Side-chain changes in a minibinder against hypoxanthine phosphoribosyltransferase

The target is hypoxanthine phosphoribosyltransferase, a purine salvage enzyme, from a Saprospiraceae bacterium.

Target sequence: MSQTIRLHDKHFTPYLEHVDILAGIERLAEDINSRYSGRVPLVISVLNGAFRFTADLVTFLEIPIEIAFVQIASYAGTSSTGEVNIIRGVDIPVRDRDLILLEDIVDSGRTLHHFCSYLEKEQPRSIRIYSLLRKPDVVQFTLPETSVAFDIPDRFVVGYGLDYDGLGRDLNDIYQLANS

Starting 94-residue minibinder: MGDKDLSPEEQREILRLMRRQKRIYDRIAKVFDRFEKENDVKATEEDRQIFEEMKKIVEKLQKFWPQLQKSPRYRKLLQVQLALEKFFEKLLSQ

The binder meets the target through two helices. Helix 1 runs past target Leu47, Asn48, Gln71 and Arg169, while helix 3 lies across a largely hydrophobic surface including target Phe51, Val58, Ile67 and Phe69. All structures and binding effects here are computed and would need confirming by experiment. The starting design is the first running best, and every change is made in the binder.

Problem 1. Binder Phe35 makes a backbone hydrogen bond with target Arg88, Val80 touches target Val58, Ile67 and Phe69, and Gln81 has no steady partner. What do F35E, V80F and Q81Y do? Solution. Predicted affinity falls. Glu35 bonds with target Gln71 and Arg88, and Phe80 reaches target Phe51, but binder Phe32 and Asp33 lose hydrogen bonds. The larger ring may shift the binder's seating.

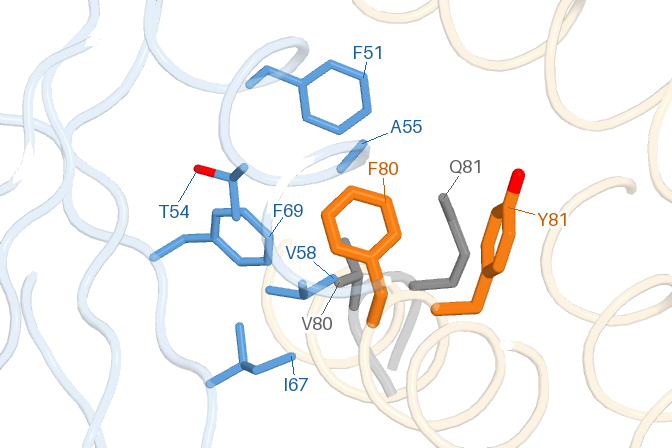
V80F and Q81Y near target Phe51, Val58 and Phe69, with old side chains gray, new ones orange and target residues blue. Dashes in these pictures mark polar contacts in a single prediction; the text follows the consensus of the predictions, so the two can differ.

Problem 2. In helix 3, Arg73 rests against target Thr59, and Ala83 against target Ile67 and Phe69. How do R73L and A83V fare? Solution. The pair is predicted to be very harmful, and the mutant cannot be placed reliably. Branched valine may not fit where alanine does, though losing the arginine could also matter.

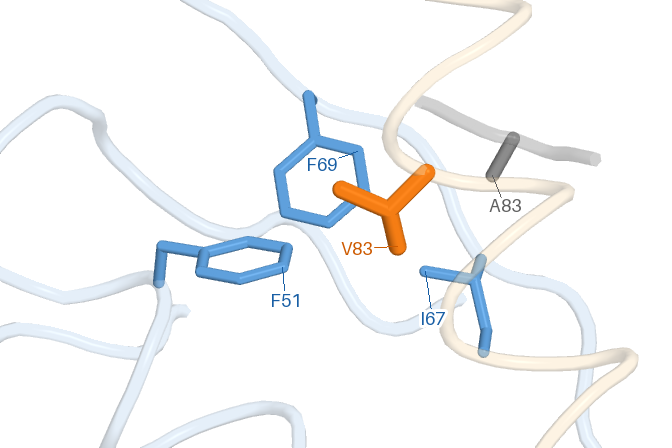
A83V, laid onto the earlier design's pose, beside target Phe51, Ile67 and Phe69.

Problem 3. Binder Val31 and Gln81 have no lasting contacts, and Lys90 grazes target Gly89, Val90 and Asp91. What follows from V31I, Q81L and K90E? Solution. Predicted affinity drops. Ile31 and Leu81 find no partners, while Glu90 puts a negative charge near target Asp91, making repulsion a likely cause.

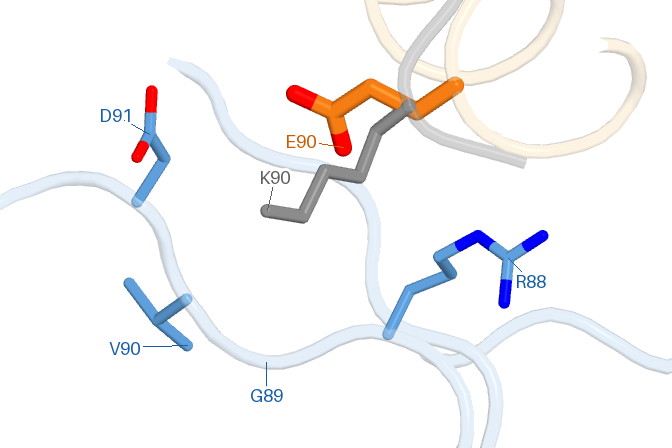
K90E beside target Arg88, Gly89, Val90 and Asp91.

Problem 4. Binder Phe32 touches target Leu47 and makes a backbone hydrogen bond with target Gln71. Lys37 lacks a partner, and Lys86 touches target Val90. What about F32Y, K37E and K86L? Solution. Predicted affinity falls sharply, with no dependable binding arrangement. The added hydroxyl may suit leucine's surroundings poorly, but removing two positive charges could also be responsible.

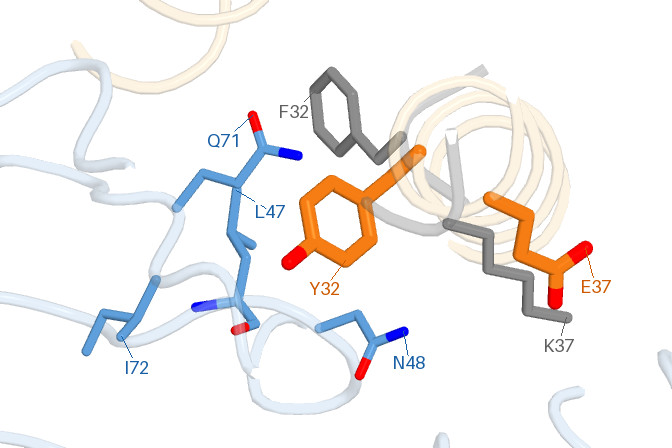
F32Y and K37E near target Leu47, Asn48 and Gln71.

Problem 5. Tyr25 in helix 1 lies against target Phe51, while Lys60 in helix 2 makes no steady contact. How do Y25L and K60R compare? Solution. They are predicted to be very harmful. Leu25 still touches target Phe51, but binder Phe32 and Asp33 lose hydrogen bonds. Since Arg60 has no partner either, the missing aromatic ring is the likelier explanation.

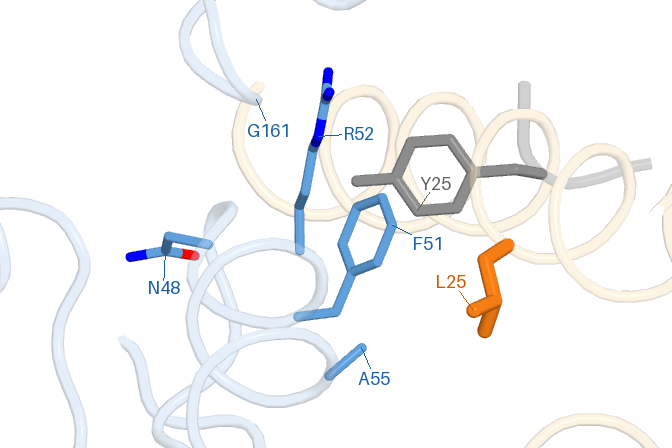
Y25L near target Asn48, Phe51 and Arg52.

Problem 6. Binder Asp26 sits near the similarly charged target Asp170, and Phe87 nestles among target Leu47, Phe69, Val70, Gln71, Arg88 and Gly89. What do D26N and F87Y do? Solution. Predicted affinity rises, and this mutant becomes the running best. Tyr87 keeps all those contacts and adds a hydrogen bond to target Gln71, while neutral Asn26 probably relieves repulsion. Either or both could explain the gain.

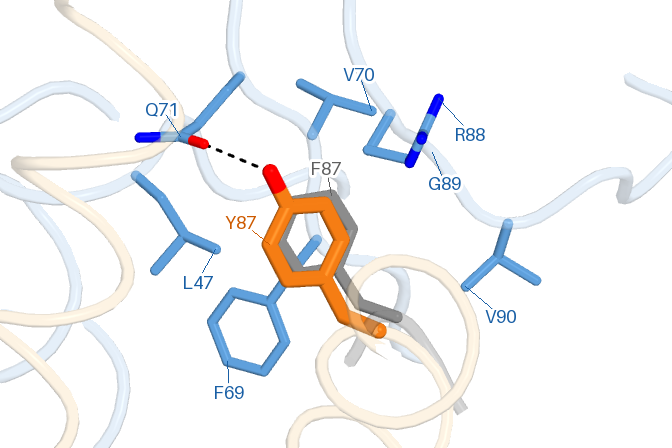
F87Y among target Leu47, Phe69, Gln71 and Arg88.

Problem 7. Binder Met18 has no partner, Glu36 touches target Gln71, and loop residue Asn39 hydrogen-bonds to target Tyr75. What comes of M18F, E36N and N39E? Solution. The set is predicted to be helpful and is carried forward. Asn36 adds contact with target Ala73 and a backbone hydrogen bond with Tyr75, and binder Tyr25 now bonds to target Asn48. These gains may outweigh Glu39's looser contact with Tyr75. Phe18 remains unpaired.

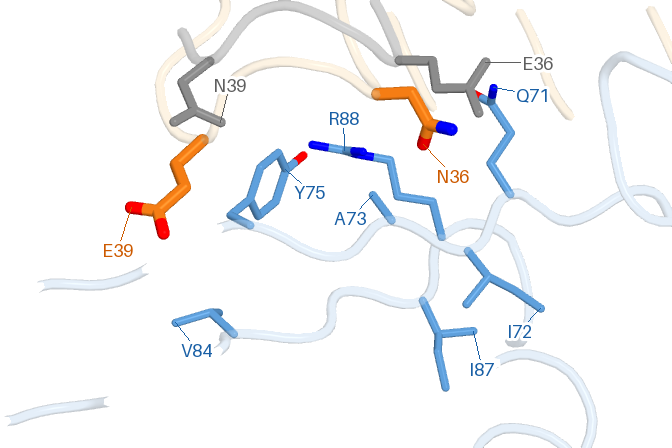
E36N and N39E near target Gln71, Ala73 and Tyr75.

Problem 8. Binder Phe32 now touches target Leu47, Asn48 and Gln71, while Glu39 and Gln94 brush target Tyr75 and Arg88, respectively. How do F32A, E39S and Q94N fare? Solution. Predicted affinity falls steeply. Ser39 settles against Tyr75 and Asn94 stays marginal, but Ala32 keeps only the backbone bond. The space left by the ring is the probable cost.

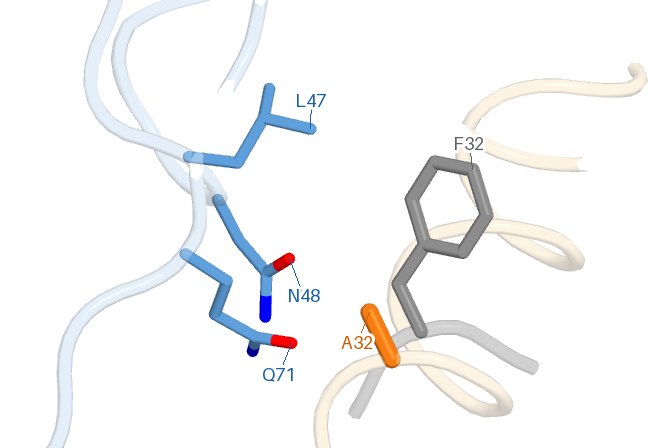
F32A beside target Leu47, Asn48 and Gln71.

Problem 9. Binder Ala29 makes a backbone hydrogen bond with target Asn48 and touches Arg169, and Asn36 contacts target Gln71, Ala73 and Tyr75. What do A29N and N36S do? Solution. They are predicted to be harmful. Asn29 retains only target Arg169, Ser36 only target Gln71, and binder Tyr25 loses its bonds to Asn48. Asparagine may be too large at 29, or serine too short at 36.

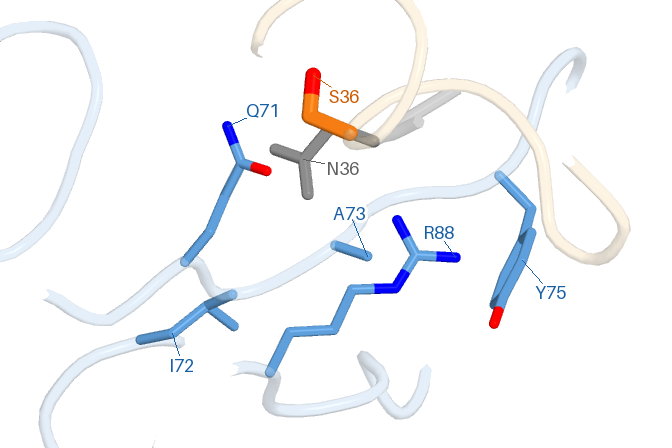
N36S near target Gln71, Ala73 and Tyr75.

Problem 10. With binder Phe32 against target Leu47, Asn48 and Gln71, and Glu39 skimming target Tyr75, what follows from F32W and E39L? Solution. A large fall in affinity is predicted. Leu39 leans on Tyr75, but Trp32 loses both its packing and its backbone bond with Gln71. The bigger ring may push helix 1 out of position.

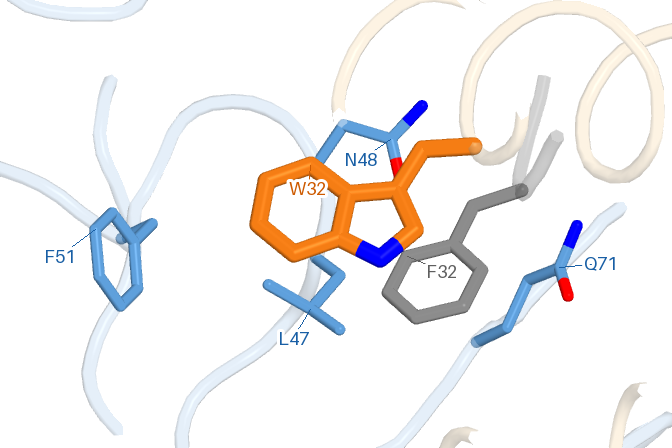
F32W near target Leu47, Asn48, Phe51 and Gln71.

Problem 11. Binder Asn26 grazes target Arg169 and Asp170. Asp33, near target Asp163, hydrogen-bonds to target Asn48 and forms a salt bridge with Arg169. What about N26H and D33E? Solution. The pair is predicted to be harmless but brings no gain, so the running best stands. His26 has no steady contact. Glu33 loses the Asn48 bond but keeps the salt bridge, which may be enough.

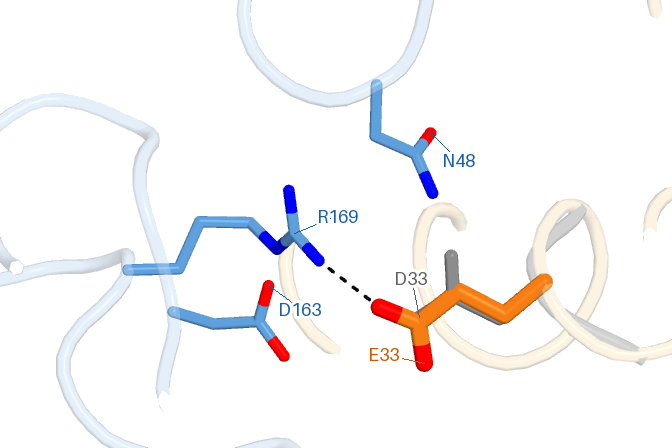
D33E beside target Asn48, Asp163 and Arg169.

Problem 12. Loop residue Glu38 makes a backbone hydrogen bond with target Tyr75, and Tyr87 touches the cluster around target Phe69 and Gln71. How do E38D and Y87M compare? Solution. Predicted affinity declines. Asp38 lets go of Tyr75, and Met87 retains only target Phe69 and Arg88. A flexible chain probably cannot replace the broad ring and its hydroxyl.

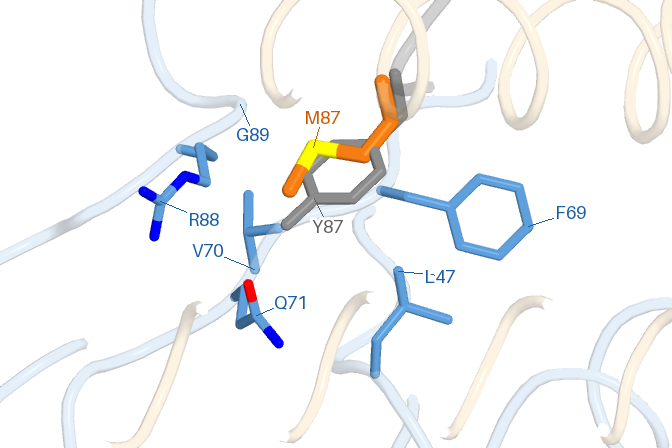
Y87M among target Leu47, Phe69, Gln71 and Arg88.

Problem 13. Binder Ala83 sits against target Ile67 and Phe69, and Lys90 now forms a salt bridge with target Asp91. What do A83L and K90N do? Solution. They are predicted to be very harmful, leaving the binder's position uncertain. As with valine, crowding at 83 is plausible, although asparagine also removes the charge needed for the salt bridge.

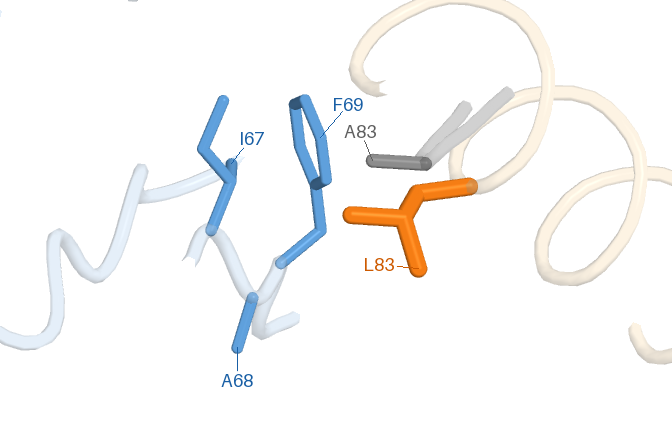
A83L beside target Ile67, Ala68 and Phe69.

Problem 14. Binder Asn26 still grazes target Arg169 and Asp170, and Asp33 still bonds with target Asn48 and Arg169. What comes of N26R with D33E? Solution. Predicted affinity plunges, and no reliable complex emerges. Because D33E was tolerated alongside His26, arginine at 26 is implicated, at least in this pairing. Its long, positive side chain may clash with or repel target Arg169.

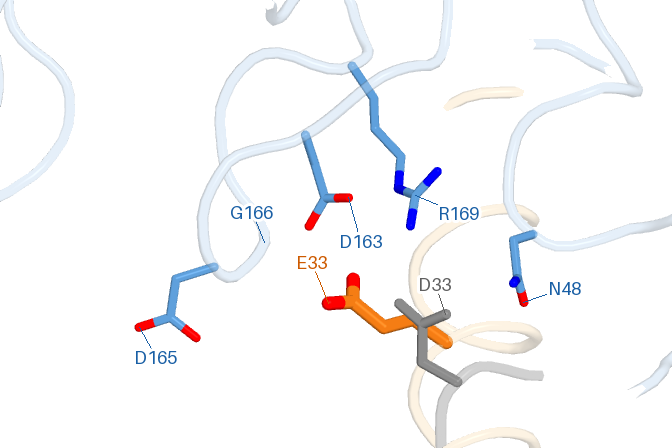
D33E near target Asn48, Asp163, Asp165 and Arg169.

Problem 15. Binder Phe32 touches target Leu47, Asn48 and Gln71, Glu38 bonds with target Tyr75, and Leu91 brushes target Arg88. How do F32L, E38A and L91A fare? Solution. This mutant's predicted affinity is much lower. Ala91 meets Arg88, but Ala38 loses Tyr75 and Leu32 keeps only Asn48. Hydrophobicity alone seems insufficient at 32, where phenylalanine's shape may matter.

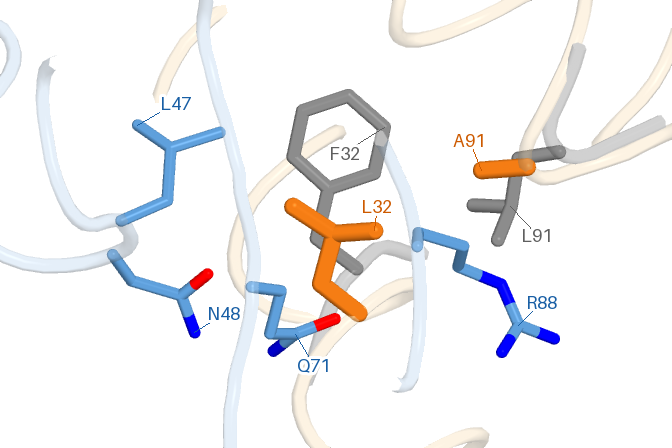
F32L and L91A near target Leu47, Asn48, Gln71 and Arg88.

Problem 16. In helix 3, Pro72 has no steady partner, and Gln81 lightly contacts target Phe51. What follows from P72R and Q81L? Solution. Predicted affinity rises, giving a new running best. Arg72 forms a salt bridge with target Glu62 and a hydrogen bond to the backbone of target Thr59, while binder Leu77 and Val80 gain contact with target Ala55. Leu81 has no steady partner, so arginine is the likelier contributor, though it is never tested alone.

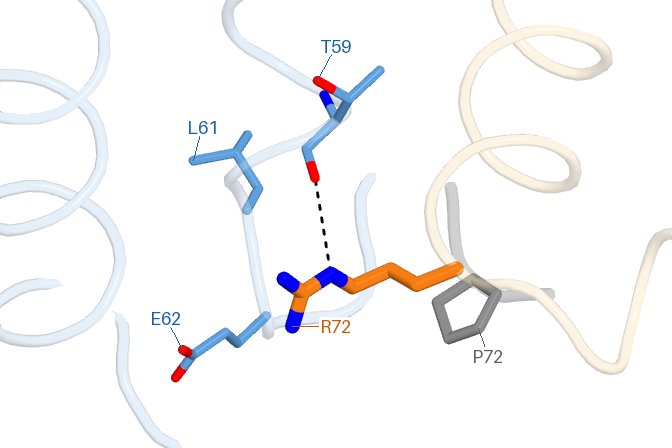
P72R beside target Thr59, Leu61 and Glu62.

That last mutant is the overall best. It carries M18F, D26N, E36N, N39E, P72R, Q81L and F87Y, has a confidently modelled interface, and is predicted to bind far better than the start.

Final sequence: MGDKDLSPEEQREILRLFRRQKRIYNRIAKVFDRFNKEEDVKATEEDRQIFEEMKKIVEKLQKFWPQLQKSRRYRKLLQVLLALEKYFEKLLSQ

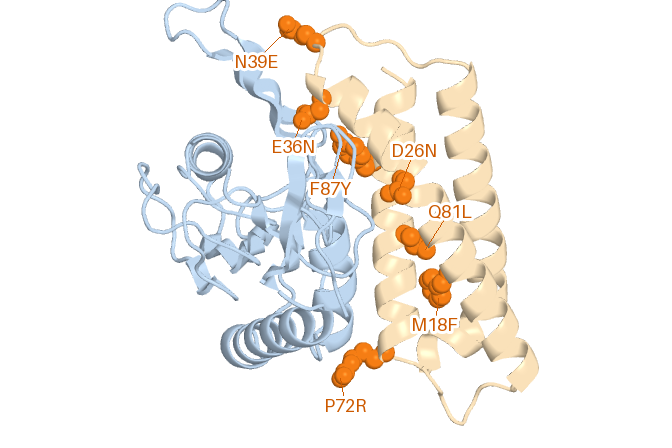
The whole final complex, with the target pale blue, the binder pale orange and side chains that differ from the start as orange spheres.

The predictions favor a closely fitted hydrophobic center, although every mutant combines changes, so preferences at single positions are inferences. Binder Tyr25, Phe32 and Tyr87 supply rings that cover target Phe51, Leu47 and Phe69, with the tyrosines also hydrogen-bonding to target Asn48 and Gln71. Compact side chains appear to suit the positions between them: alanine at 29 and 83, and valine at 80.

Around this center, the predictions favor complementary polar groups. These are binder Arg72 facing target Glu62, Lys90 facing target Asp91, an acid at 33 facing target Arg169, neutral Asn26 beside target Asp170, and Asn36 and Glu38 near target Tyr75. They argue against replacing Phe32, giving up the rings at 25 or 87, enlarging Ala83, putting arginine at 26, or placing acids next to the target's aspartates at binder positions 26 and 90.